# Fitting an antibody to a bacterial ubiquinone-binding protein

The surface this antibody covers on its target, a bacterial ubiquinone-binding protein, includes an acidic loop, a hydrophobic patch at the end of the last helix, and the tail that follows. The binder is an Fv, the paired variable domains of a heavy and a light chain.

Target sequence: MTEIERSALVMYSAEQMFDLVNDVASYPQFLPGCRGAEVIHSDAQTLEARLELSRAGIRQSFVTRNQLERPKSMTLTLVDGPFESFTGQWQFTPLSEDACKVTFTLAFSMKSRLIAAAAGKIFSDLANQMVAVMCERAEVIYGKPQ

Starting design: VH: QVQLQESGPGLVKPSETLSLTCTVSGFSVSSNNIHWVRQAPGKGLEWLGVIRSSGSTIYNTPFTSRLTISVDTSKNQFSLKLSSVTAADTAVYYCARITGSFNQHWGQGTLVTVSS VL: EIVLTQSPDFQSVTPKEKVTITCRASQSAGQSLHWYQQKPDQSPKLLIKHVFELESGIPSRFSGSGSGTDFTLTINSLEAEDAATYYCQQQYFSPWTFGQGTKLEIK

Here is the predicted structure of the unmutated complex.
């Protein structure tokens, strides 16, 4: 079982950070190792998407179904992938109209020791970077405050 | 009740600085974001920039060298200064409060004409 | 910068007819696309936020649809008071940008 928790204080609103994280279709543009993203279903309460990751020549694909509570949170559950267990959560806690705390938690285990040895580091490395990557992306799309 | 009102001179000479004030009530100037938008006569809307609750600013790229947006908390006022104006800067200027949840309050706008 | 292109620029319409205005973004605006109505000598009025969300006090004959780069504002049964200029606006990429506007007139 791998458990990851990361947080950051950002000078962007909870709404901005939620919307950025929820734009899964754009992940291949900026998320390291992400080769593809497909939105399978999207509405105000749910987002189901497939991600394809590649690192050091190893490719892995998985599908999550996310339960959305805009702008406060999203809960990630596994639909398909190389995991025995997988749960994740984003939380966006308002600090002001233009600042929030972003928290990402993820707990997972791979289907087998062989899969864990071959590909488990891809997922743990990506999960550890997620908050920092989203913070960098926010500056690109929302502009850097002066 | 939230209110915003733009004010300033209606006429500015070319090459001078356009200076506008947005006087606000019904909300705290230190906890809100104020946007400036302009509209040339008969034309569309153009976003100029924002001053955020922290006092930081983000400007539309063409205006970064000429535009200053500021706040005076003691007067409940926001200010816009646009230097080196030309006839192309003739427009109705609006200030607007736009929250993170995208609730909006606009001033009525003020026309500024740039002419000799 | 995201360029928003509306179509049509102008439309003369009969009351009670359905009106469709399109907005095409030069790159994805996600779901951060909004619609405004502006009448002569007035400030813009928000109609729809985040593609689908009808602003409080706006009649249900207005609706929005689309995603990514292609968005539509629909007025299902046009009323005389709907004569105005309509703008789409994106807040996904800085700077915020508006479409060039669509003017609706009543026949």
């Amino acid at each position: 079982m791998t458990e990851i928790e990361r947080s950051a204080l950002v000078m962007y609103s909870a709404e901005q950070m939620f919307d950025l994280v929820n734009d899964v279709a754009s992940y291949p543009q900026f998320l390291p190792g992400c080769r593809g993203a497909e939105v399978i279903h999207s509405d105000a309460q749910t987002l189901e998407a497939r991600l394809e990751l590649s690192r050091a020549g190893i490719r892995q694909s998985f599908v999550t179904r996310n339960q959305l509570e805009r702008p406060k949170s999203m809960t990630l559950t596994l639909v398909d992938g190389p995991f025995e267990s997988f749960t994740g959560q984003w939380q966006f806690t308002p600090l002001s109209e233009d600042a929030c705390k972003v928290t990402f938690t993820l707990a997972f285990s791979m289907k087998s020791r062989l899969i864990a040895a071959a590909a488990g580091k891809i997922f743990s490395d990506l999960a550890n970077q997620m908050v920092a990557v989203m913070c960098e992306r926010a500056e690109v799309i929302y502009g850097k405050p002066q | 009740q939230v209110q915003l009102q733009e004010s300033g001179p209606g006429l500015v000479k070319p090459s001078e600085t356009l200076s506008l004030t947005c006087t606000v009530s019904g909300f705290s100037v230190s906890s809100n974001n104020i946007h400036w938008v302009r509209q040339a006569p008969g034309k569309g809307l153009e976003w100029l920039g924002v001053i955020r609750s922290s006092g930081s600013t983000i400007y539309n790229t063409p205006f970064t060298s000429r535009l200053t947006i500021s706040v005076d908390t003691s007067k409940n006022q926001f200010s816009l200064k646009l230097s080196s104006v030309t006839a192309a800067d003739t427009a109705v200027y609006y200030c607007a409060r736009i929250t993170g949840s995208f609730n909006q309050h606009w001033g009525q706008g003020t026309l500024v004409t740039v002419s000799s | 910068e995201i360029v928003l292109t509306q179509s049509p620029d102008f439309q003369s319409v009969t009351p009670k007819e359905k009106v469709t205005i399109t907005c095409r973004a030069s790159q994805s605006a996600g779901q951060s696309l909004h619609w405004y109505q502006q009448k002569p000598d007035q400030s813009p009025k928000l109609l729809i936020k985040h593609v689908f969300e009808l602003e409080s006090g706006i009649p249900s004959r207005f609706s929005g649809s689309g995603s990514g780069t292609d968005f539509t504002l629909t007025i299902n049964s046009l009323e005389a008071e709907d004569a105005a200029t309509y703008y789409c606006q994106q807040q996904y990429f800085s700077p915020w940008t508006f479409g060039q506007g669509t003017k609706l007139e009543i026949k």

Binder residues are marked heavy or light, and numbering runs sequentially along each chain. Every structure and outcome here is computed, so a prediction, not an assay, decides how each candidate fares.

## 1. Light F93S

Would light F93S make a stronger or a weaker candidate for binding the target? Far weaker, the prediction says. In the starting design, light Phe93 in CDR-L3 rests against Val140 and Ile141 on the target's last helix. With serine, no reliable binding pose emerges, so there are no new contacts to inspect. A small polar side chain probably covers this hydrophobic patch poorly. Phenylalanine stays.

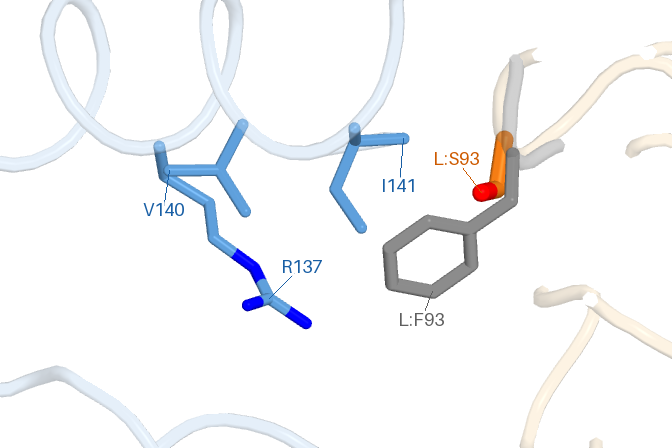
Light F93S, with the old side chain in gray, the new one in orange, and target Arg137, Val140 and Ile141 in blue. Here and below, any dashes link polar atoms that lie close in one sampled model; the description keeps to bonds found in a majority of the models.

## 2. Light F93Y

What is your best estimate: does light F93Y strengthen, weaken or preserve binding? It preserves it, by this prediction. Tyrosine keeps the contact with target Ile141 but loses Val140, while neighbouring light Tyr92 gains packing against target Tyr142. The aromatic ring seems to do much the same job with a hydroxyl attached. The edit is not kept.

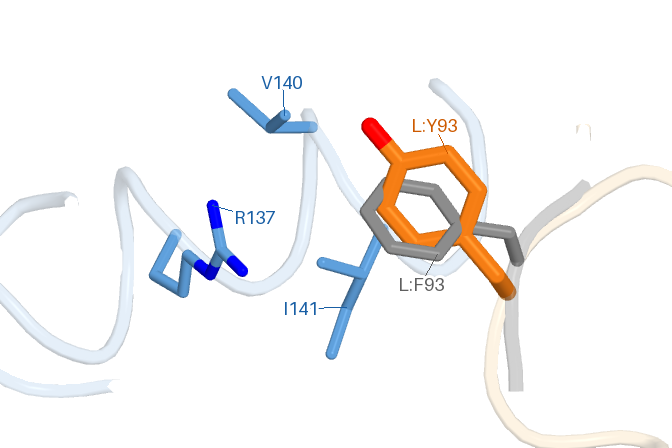
Light F93Y beside target Arg137, Val140 and Ile141.

## 3. Heavy N32K

Does the antibody bind better with heavy N32K? Yes, it is predicted to. Heavy Asn32 in CDR-H1 has no consistent target contact, whereas the longer, positive lysine forms a salt bridge with Glu97 in the target's acidic loop.

That glutamate also gains a salt bridge with heavy Arg97 and a hydrogen bond from the backbone of heavy Asn33, while the backbone of heavy Gly100 switches from it to target Arg70. The benefit may come from this whole rearranged network. This candidate becomes the best design so far.

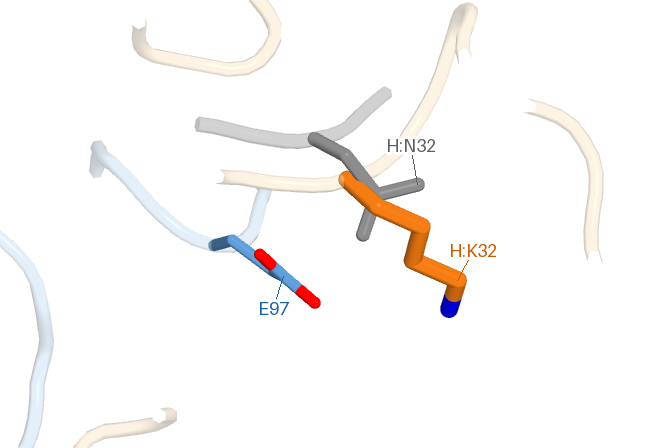
Heavy N32K beside target Glu97.

## 4. Light Q31T

Light Q31T would impair recognition of the target: true or false? False; predicted recognition stays steady. In the best design so far, light Gln31 in CDR-L1 hydrogen-bonds to target Ser42. The shorter threonine loses that bond and only grazes target Asn22. The bond appears dispensable, perhaps because water can replace it. Glutamine stays.

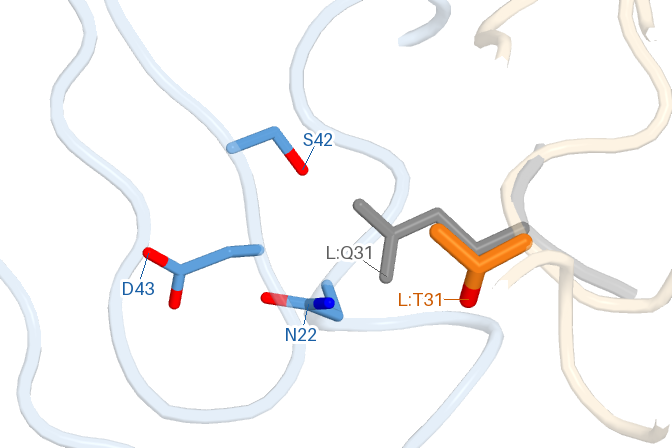
Light Q31T with target Asn22, Ser42 and Asp43.

## 5. Heavy R52L

Would heavy R52L give a stronger or a weaker binder? A far weaker one, as modelled. Heavy Arg52 in CDR-H2 hydrogen-bonds to the backbones of target Met11 and Asp98, packs against Asp98 and Pro145, and forms a salt bridge with Asp98. The leucine variant cannot be placed on the target with confidence. Leucine's side chain is shorter and offers neither charge nor hydrogen bonds, which likely explains the drop. The edit is discarded.

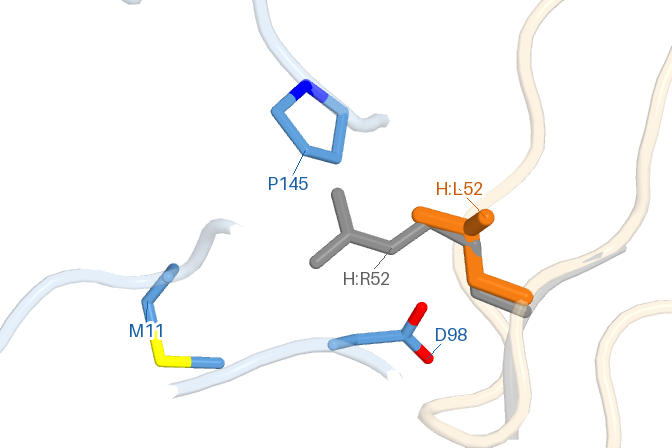
Heavy R52L laid onto the earlier design's pose, with target Met11, Asp98 and Pro145.

## 6. Heavy S53K

Would you expect heavy S53K to strengthen, weaken or preserve binding? The computed estimate is that it preserves it. Heavy Ser53 in CDR-H2 hydrogen-bonds to target Asp98 through both backbone and side chain. Lysine instead forms salt bridges with target Glu97 and Asp98, and the antibody shifts.

Heavy Arg52 now lies against target Gln146, and light Phe52 against target Ser42. However, heavy Arg52 loses both bonds to the target backbone, and heavy Asn33 loses its bond to target Glu97. Gains and losses seem to cancel, and serine stays.

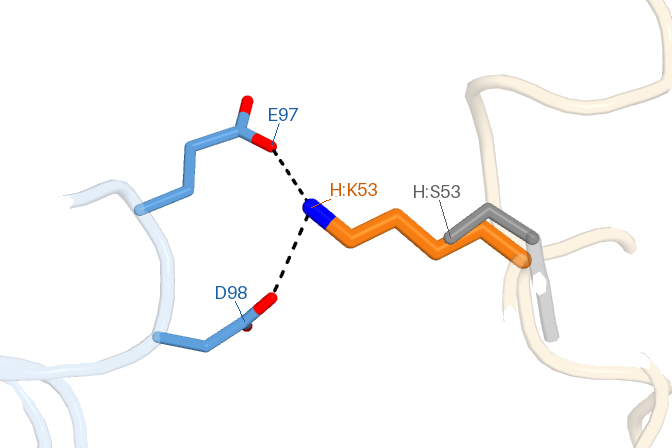
Heavy S53K with target Glu97 and Asp98, the old binder laid onto the new pose.

## 7. Light S94P

With light S94P, does the antibody bind better? No, predicted binding is far worse. Light Ser94 in CDR-L3 shares a backbone-to-backbone hydrogen bond with target Ile141 and sits against Tyr142. With proline, the prediction finds no trustworthy pose. Proline lacks an amide hydrogen and restricts the backbone, so it may break that pairing or distort the loop. The edit is dropped.

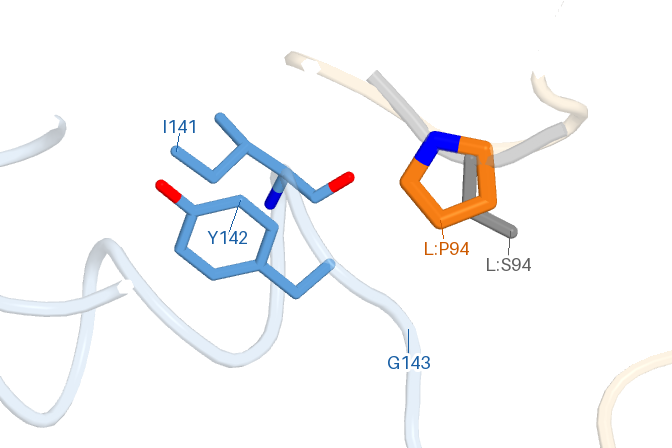
Light S94P laid onto the earlier design's pose, with target Ile141, Tyr142 and Gly143.

## 8. Heavy S56L

Heavy S56L would impair recognition of the target: true or false? True, according to the prediction. In the best design so far, heavy Ser56 in CDR-H2 just brushes Pro145 and Gln146 in the target's tail. Leucine packs against Gln146, so the contacts alone do not explain the decline. A bulky hydrophobic group may be a poor partner for this polar chain end. Serine stays.

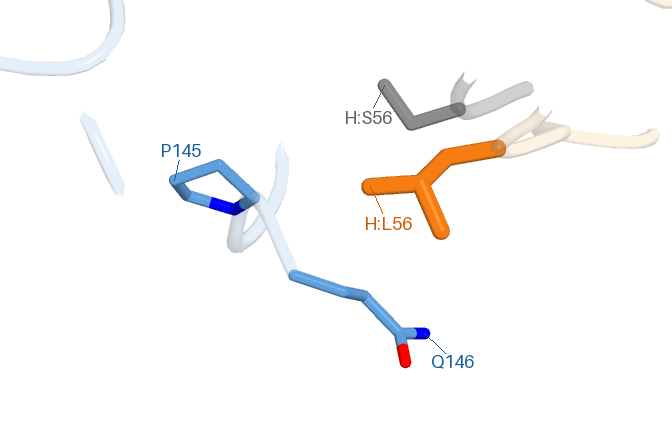
Heavy S56L beside target Pro145 and Gln146.

## 9. Light F93S

Would light F93S make a stronger or a weaker candidate now that heavy Lys32 is present? Weaker, the prediction suggests. Light Phe93 packs against target Ile141, which serine scarcely reaches. Heavy Arg52 also loses its bond to the target Asp98 backbone and its contact with Pro145, and heavy Gly100 lets go of target Arg70.

New packing, of heavy Ser56 against target Gln146 and light Phe52 against target Ser42, does not make up the difference. The penalty is smaller than before, possibly because heavy Lys32 helps hold the complex together. The edit is again set aside.

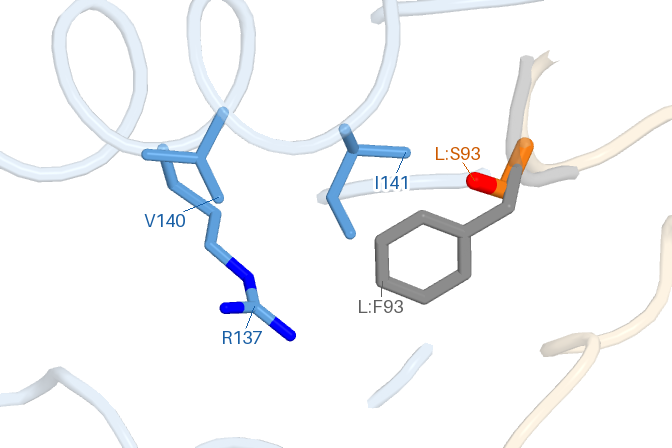
Light F93S beside target Arg137, Val140 and Ile141.

## 10. Light V51M

By your estimate, does light V51M strengthen, weaken or preserve binding? It strengthens it, as computed. Neither valine nor methionine makes a lasting target contact from this CDR-L2 position, and the one change elsewhere is the loss of the salt bridge between heavy Arg52 and target Asp98. The contacts do not explain the gain, though altered packing within the antibody is a possibility. The edit joins heavy N32K in the best design so far.

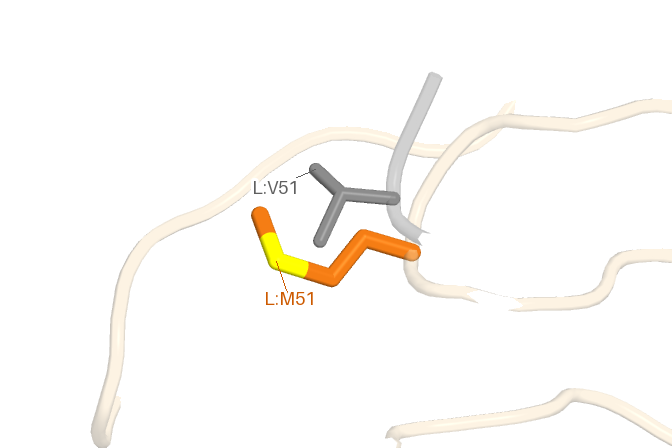
Light V51M, with no target residue close enough to draw.

## 11. Heavy S54D

Does heavy S54D make the antibody bind better? Yes, modelled binding improves. Serine and aspartate alike only skim target Met11 from this CDR-H2 position. Elsewhere, heavy Asn33 gains a hydrogen bond to target Asp98 and heavy Ile58 settles against target Gly143, while light His50 loses its hydrogen bond to target Arg70. The effect looks indirect, perhaps through the way the loop sits. This edit is also carried forward.

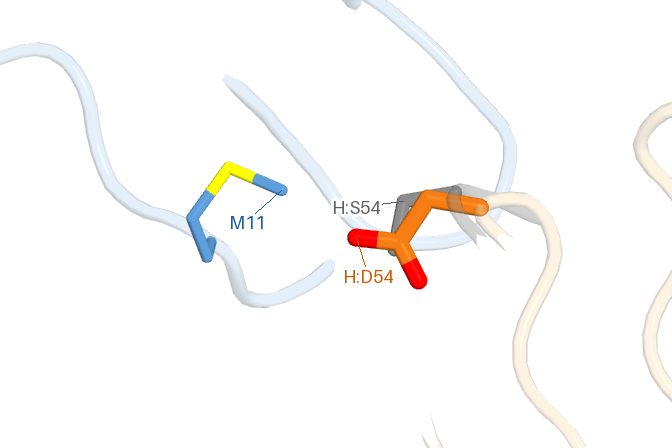
Heavy S54D beside target Met11.

## 12. Light F93L

Light F93L would impair recognition of the target: true or false? False; recognition is expected to hold steady. Light Phe93 contacts target Val140 and Ile141, and leucine retains only Ile141. Taken with tyrosine and serine, this suggests that the position needs enough hydrophobic bulk to cover Ile141, with or without a ring. The best design so far is unchanged.

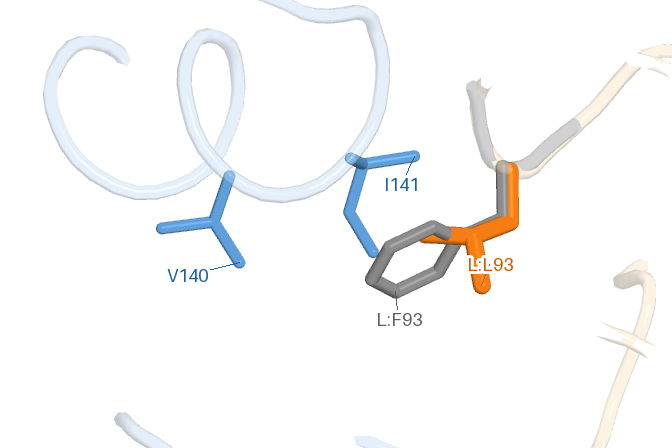
Light F93L beside target Val140 and Ile141.

## 13. Heavy F102K

Would heavy F102K make a stronger or a weaker candidate? Neither; it is predicted to be equivalent. Heavy Phe102 in CDR-H3 lies against target Arg70, whereas lysine, which shares arginine's positive charge, finds no steady partner.

Heavy Ser101 gains packing and a hydrogen bond with target Glu15, and light Ser32 bonds to target Asp19, while heavy Ile58 leaves target Gly143. The exchange appears even, and phenylalanine stays.

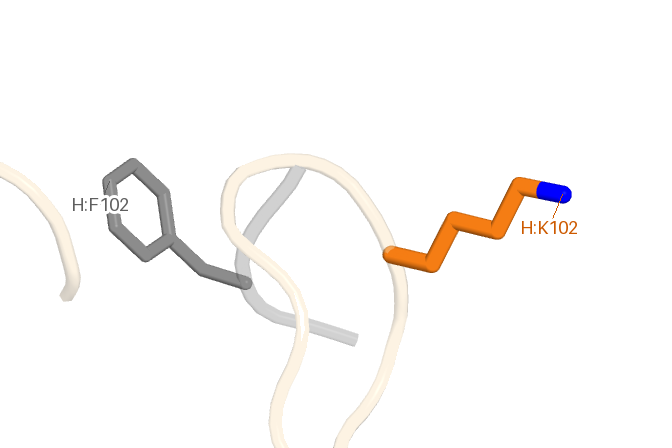
Heavy F102K, the old binder laid onto the new pose, with no target residue close enough to draw.

## 14. Heavy S31H

Would you guess that heavy S31H strengthens, weakens or preserves binding? It preserves it, by this prediction. Heavy Ser31 in CDR-H1 makes only glancing contact with target Glu97, and the larger histidine does no more. Heavy Ile58 loses its packing against target Gly143 at no evident cost. The edit is not kept.

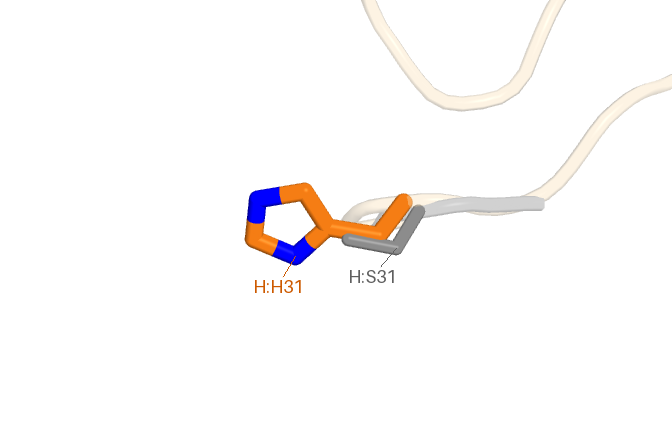
Heavy S31H, with no target residue close enough to draw.

## What this target wants from a binder

The best design overall combines heavy N32K, light V51M and heavy S54D. It is predicted to bind far better than the starting design, and its interface is modelled with confidence.

Final design: VH: QVQLQESGPGLVKPSETLSLTCTVSGFSVSSKNIHWVRQAPGKGLEWLGVIRSDGSTIYNTPFTSRLTISVDTSKNQFSLKLSSVTAADTAVYYCARITGSFNQHWGQGTLVTVSS VL: EIVLTQSPDFQSVTPKEKVTITCRASQSAGQSLHWYQQKPDQSPKLLIKHMFELESGIPSRFSGSGSGTDFTLTINSLEAEDAATYYCQQQYFSPWTFGQGTKLEIK

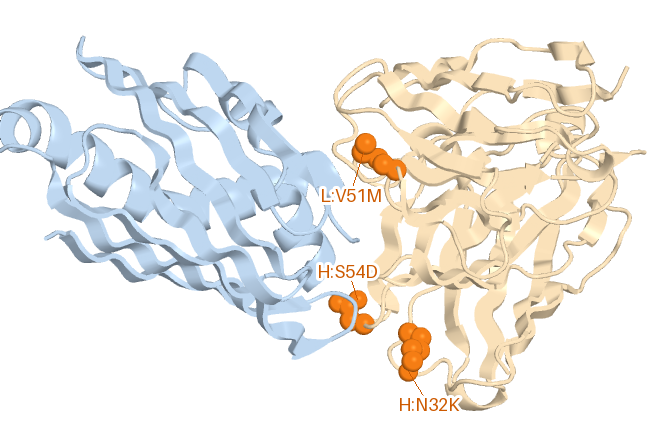
The whole final complex, with the target in pale blue, the binder in pale orange, and side chains that differ from the start as orange spheres.

At the target's acidic loop, the predictions favor well-placed positive charges and hydrogen-bond donors. Heavy Arg97 pairs with target Glu97, heavy Asn33 and Ser53 bond to target Asp98, and heavy Arg52 spans target Met11, Asp98 and Pro145. Lysine is favored at heavy 32, although its own salt bridge is not among the final contacts. More charge is not automatically useful, as lysine at heavy 53 shows.

At the target's last helix, they favor a sizeable hydrophobic side chain at light 93, whether phenylalanine, tyrosine or leucine, flanked by light Tyr92 and a light 94 backbone free to bond with target Ile141. Heavy Thr57 and Ile58 hold the target's tail. Light Met51 and heavy Asp54 are also preferred, though they make little or no direct contact.

Light 31, heavy 31 and heavy 102 each tolerate the one replacement tried. The predictions advise against serine at light 93, proline at light 94, and leucine in place of either heavy Arg52 or heavy Ser56.